Client: The target is the sugar fermentation stimulation protein from Enterobacterales.

Target sequence: MTKEAILNESISELSGYSSLKSEVKYGAERSRIDFMLQADSRPDCYIEVKSVTLAENEQGYFPDAVTERGQKHLRELMSVAAEGQRAVIFFAVLHSAITRFSPARHIDEKYAQLLSEAQQRGVEILAYKAEISAEGMALKKSLPVTL

Starting binder: GHHRKYTSRNILLILIFRKIFREFYERLREAYRRKNKEAFMELIEEYSKLLPEKMAEYLRAEFQYAYENGLSDEEFDEALENAISFIERMAKKQ

Consultant: All structures and binding effects here are a model's presumably reasonable guesses, not measurements.

Client: L12I: good idea or bad idea for binding? Binder Leu12, in the first helix, touches target Asn8, Leu20 and Phe35 and hydrogen-bonds to Leu7, backbone to backbone.

Consultant: Bad idea; predicted binding drops. Ile12 keeps only Leu20, and binder Asn10 loses hydrogen bonds too. Branching nearer the backbone probably fits this hydrophobic patch less well.

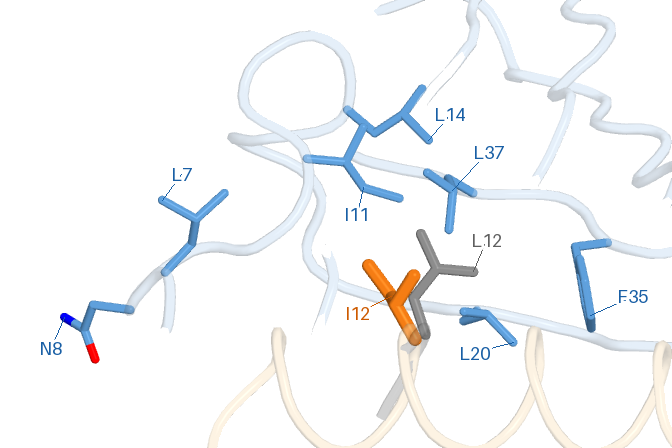
L12I near target Leu7, Leu20 and Phe35, with the old side chain gray, the new orange and target residues blue. In every panel, a dashed line is a polar contact in that particular model; the discussion ignores those that don't recur across predictions.

Client: Binder Ile16 rests against target Val49 and Phe90. Does I16Y compromise recognition?

Consultant: Yes, predicted recognition is severely compromised. The model cannot place this variant reliably, so its contacts are unknown. Tyrosine may be too bulky and polar here.

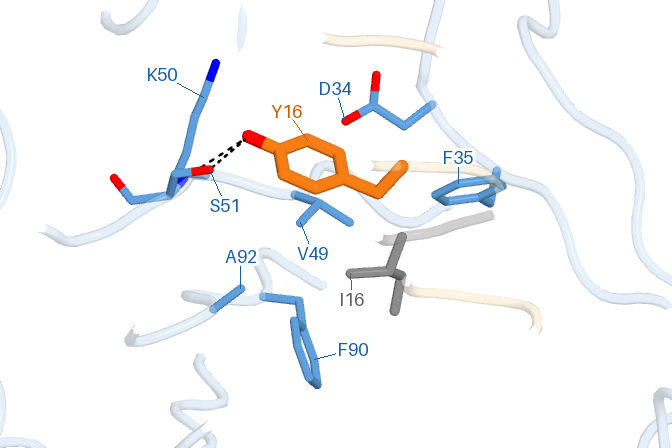
I16Y near target Phe35, Val49 and Phe90.

Client: Binder Leu13 lies on target Met137, Ala138 and Leu139. Imagine a version differing from the parent sequence only by L13F. How would its affinity compare?

Consultant: Lower predicted affinity. Phe13 trades Ala138 for Ala130, and binder Phe17 loses Ala138 and Leu139. The ring probably crowds its neighbor.

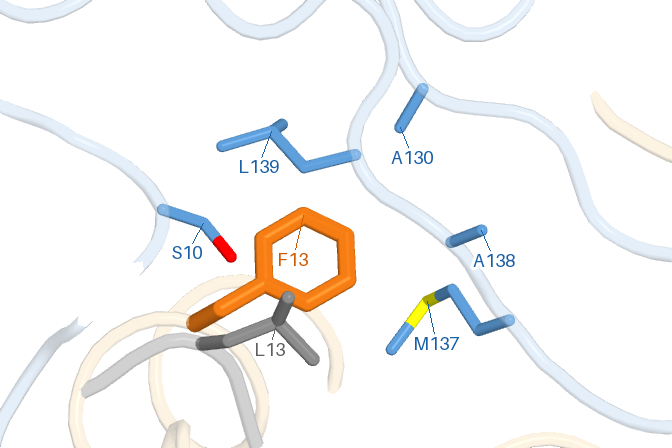
L13F near target Ala130, Met137, Ala138 and Leu139.

Client: Binder Met90, in the fourth helix, only grazes target Ala134. Does M90R leave binding intact?

Consultant: Yes, essentially untouched in the prediction. Arg90 also just brushes Ala134, so the charge probably stays outside the interface.

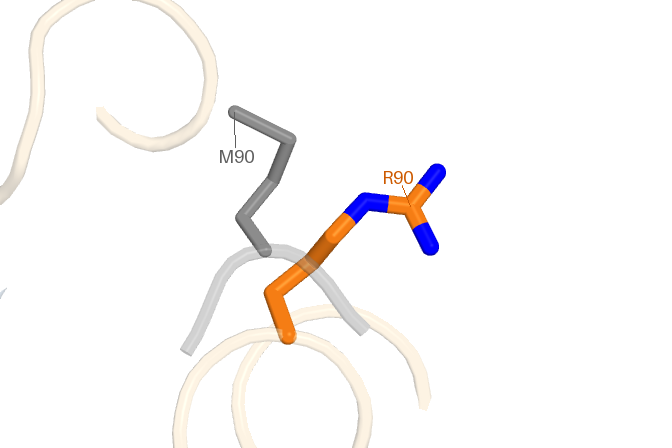
M90R, with no target residue close enough to draw.

Client: Binder Asn10, just before the first helix, hydrogen-bonds to target Ile6, Glu9 and Ser10. Would the binder bind better or worse after N10E?

Consultant: Worse, the model suggests. Glu10 makes no lasting contact, and binder Ile11 and Leu12 lose their backbone bonds to target Leu7. Repulsion from target Glu9 may loosen this stretch.

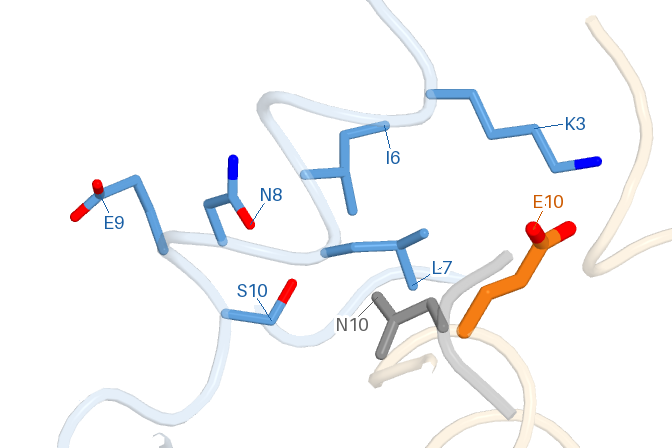
N10E near target Ile6, Leu7, Glu9 and Ser10.

Client: Back to binder Leu13, on target Met137 through Leu139. Where does the L13W variant land relative to the parent sequence?

Consultant: Below it, as predicted binding goes. Trp13 touches target Ala130 and Leu139, while binder Phe17 loses Ala130, Ile132 and Ala138. Both aromatic replacements disturb Phe17, suggesting limited room.

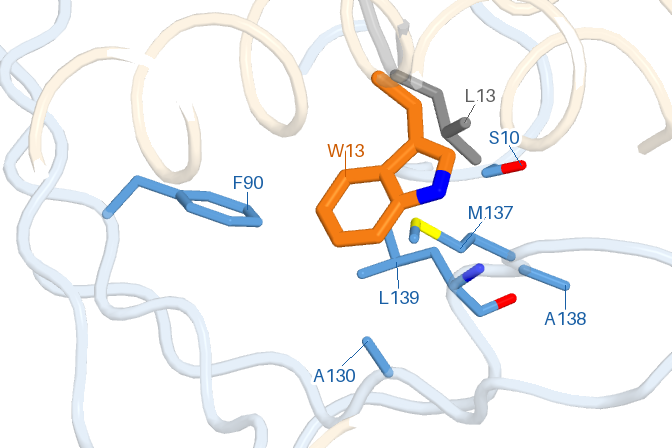
L13W near target Ala130, Met137 and Leu139.

Client: Binder Lys49, in the second helix, has no stable target contact. Is K49T a good or bad idea?

Consultant: Good idea; predicted affinity rises sharply. The binder shifts, and Thr49 hydrogen-bonds to the backbone of target Leu94, Ala130 and Ile132 while nestling against His95, Ser96, Lys129 and Glu131. Binder Tyr47 and Ser48 also engage Leu94. A short, uncharged side chain probably lets this segment approach closely enough to pair backbones. K49T joins the parent sequence.

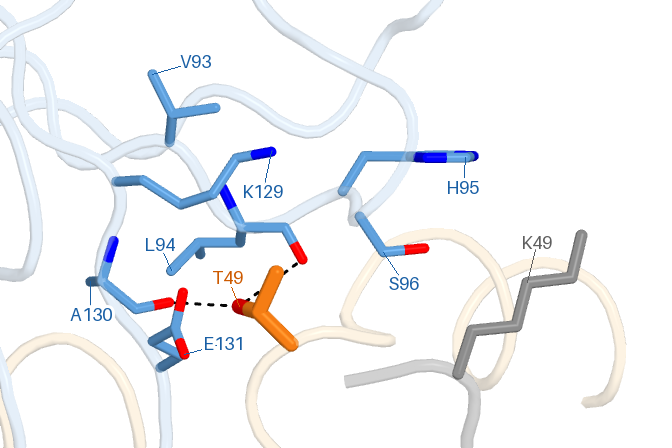
K49T near target Leu94, His95, Ala130 and Glu131, with the old binder laid onto the new pose.

Client: Binder Ser8, in the opening loop, skims target Ala5 and Ile6. Does S8M compromise recognition?

Consultant: Yes, the expected loss is large. Met8 hardly meets Ile6, yet the pose moves, separating binder Leu13 from target Met137 and binder Tyr47 from target Leu94. The local contacts don't explain why.

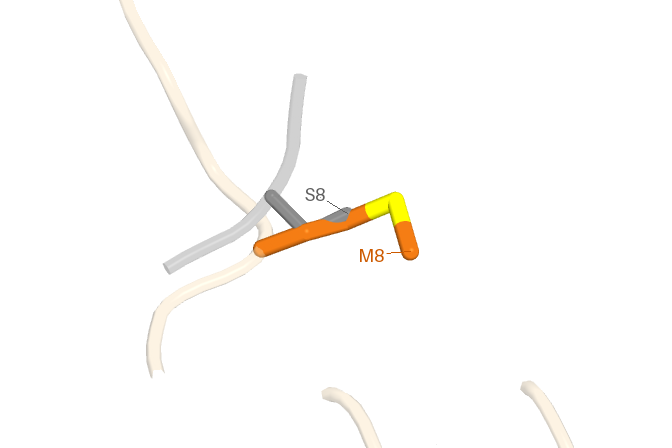
S8M, with no target residue within drawing range.

Client: Binder Met90 now has no consistent target contact. Imagine changing the parent sequence only by M90L. How would affinity compare?

Consultant: Much lower, by prediction. Leu90 makes no steady contact either, but the binder repositions and its Tyr47 leaves target Leu94. Arginine was tolerated in the earlier parent sequence, and the contacts offer no clear reason for the difference.

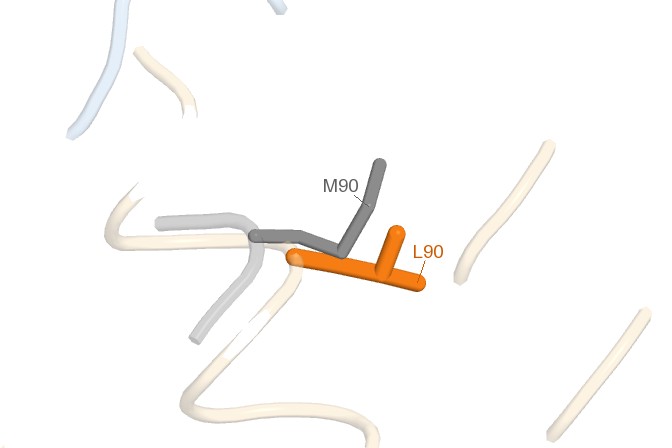
M90L, with the old binder laid onto the new pose and no target residue near enough to draw.

Client: Binder Phe21, in the first helix, leans on target Ile132. Does F21K leave binding intact?

Consultant: No, it impairs modelled binding. Lys21 finds no lasting partner, the pose shifts, and binder Phe17 loses target Ala130 and Glu131. A charged side chain is probably poor cover for hydrophobic Ile132.

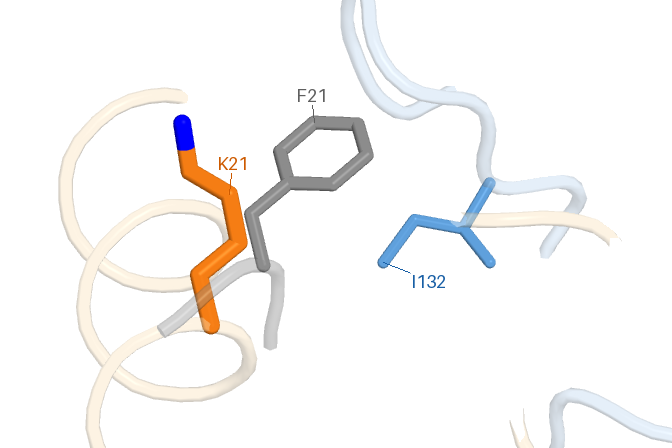
F21K near target Ile132.

Client: Binder Glu46, in the second helix, touches target Thr53 and sits near the similarly charged target Asp64. Better or worse binding after E46G?

Consultant: Better, according to the model. Gly46 forms a backbone hydrogen bond with target His95. Removing the repulsion and freeing the backbone may both help; this variant cannot separate them. The parent sequence now carries K49T+E46G.

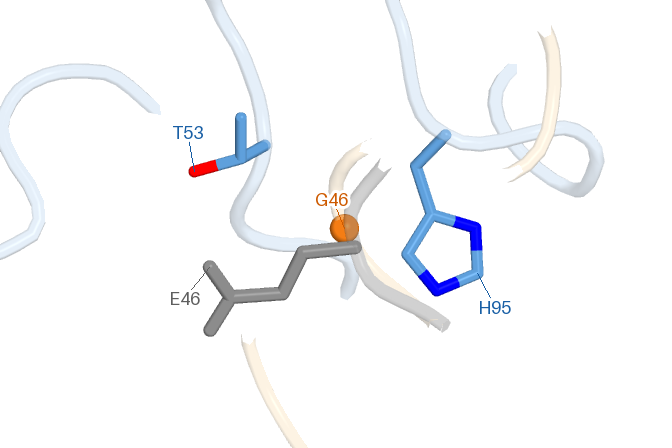
E46G near target Thr53 and His95.

Client: Binder Ala39, earlier in that helix, makes no regular target contact. Where does the A39R variant land?

Consultant: On par in predicted binding, so it isn't kept. Arg39 forms a salt bridge with target Asp64, but giving up water may offset the attraction.

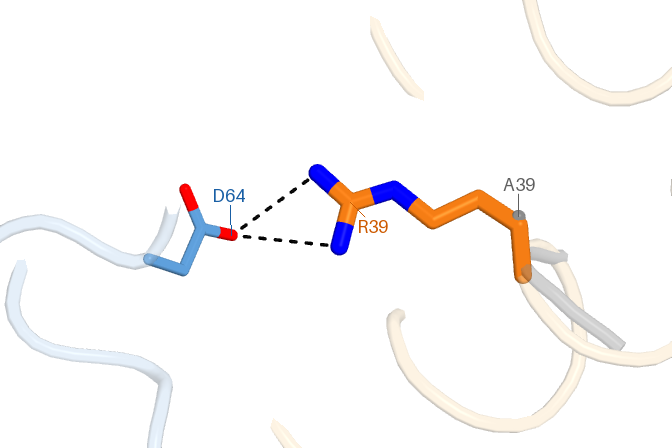
A39R near target Asp64.

Client: Binder Ile20, in the first helix, presses on target Leu94. I20A: good idea or bad?

Consultant: Bad idea; computed binding drops steeply. Ala20 touches target Ser51 instead, while binder Leu12 loses Phe35 and binder Leu13 loses Met137 and Ala138. Alanine probably leaves a gap that unsettles the helix's packing.

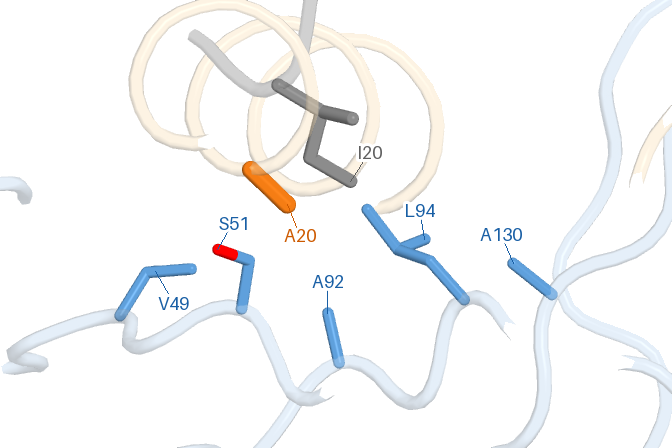
I20A near target Ser51, Ala92 and Leu94.

Client: Binder Ser48 hydrogen-bonds to target Ser96 and, backbone to backbone, to Leu94. Does S48Q compromise recognition?

Consultant: No, predicted recognition is about the same. Gln48 retains those bonds and adds packing against target His95 and Ser96. The backbone bond probably matters more than side-chain length. Ser48 stays.

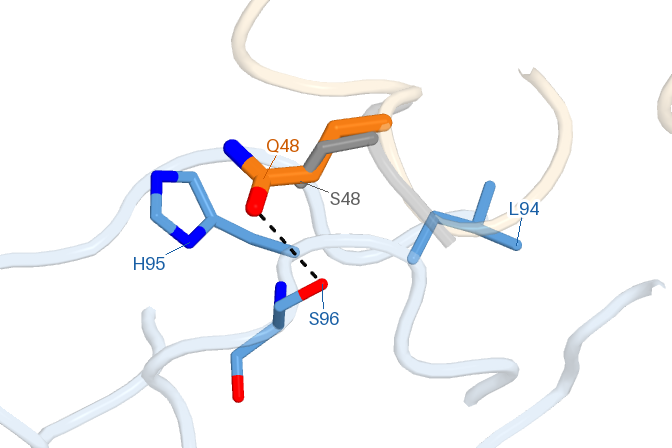
S48Q near target Leu94, His95 and Ser96.

Client: Binder Leu12 still bonds to target Leu7 and touches Asn8, Leu20 and Phe35. Imagine the parent sequence with only L12M. How would affinity compare?

Consultant: Far lower predicted affinity. Met12 keeps the backbone bond and reaches target Leu14, Leu37 and Ile47, but loses Phe35. Isoleucine lost Phe35 too, so leucine's shape probably matters more than extra reach.

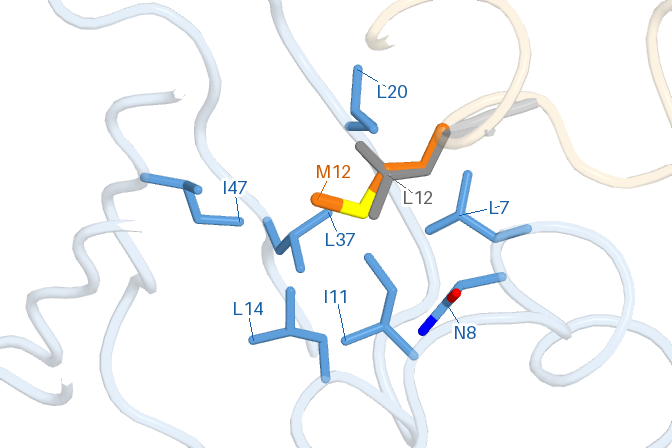
L12M near target Leu14, Leu20, Leu37 and Ile47.

Client: Which design comes out best?

Consultant: K49T+E46G, predicted to bind far better than the start, with a confidently modelled interface.

Final binder: GHHRKYTSRNILLILIFRKIFREFYERLREAYRRKNKEAFMELIEGYSTLLPEKMAEYLRAEFQYAYENGLSDEEFDEALENAISFIERMAKKQ

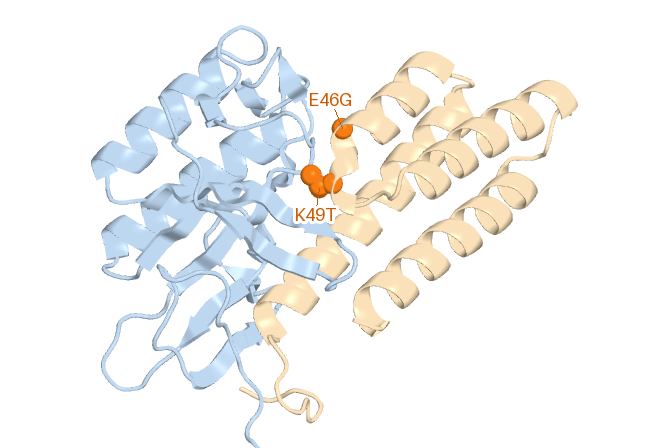
The final complex, with the target pale blue, the binder pale orange and the mutated side chains as orange spheres.

Client: What does this target want from a binder?

Consultant: The predictions favor a closely fitted hydrophobic face on the binder's first helix: Leu12 against target Leu20 and Phe35, Leu13 and Phe17 along target Met137 through Leu139, Ile16 on target Val49, Ile20 on target Leu94, and Phe21 on target Ile132.

They also favor backbone pairing at both flanks. Binder residues 9 to 12 meet target Ile6 and Leu7, with neutral, polar Asn10 bonding to target Ser10. Binder residues 46 to 49 meet target Leu94 through Ser96, with glycine at 46, serine or glutamine at 48, and small, polar threonine at 49 also reaching target Ile132. Salt bridges from binder Lys19 and Arg27 to target Asp34 and Asp64 persist, though their worth is untested.

The predictions disfavor aromatics at binder positions 13 and 16, reshaping Leu12, shrinking Ile20, lysine at 21 or 49, and glutamate near target Glu9 or Asp64. They also caution against assuming that extra contacts help, or that peripheral positions such as binder 8 and 90 are free to change.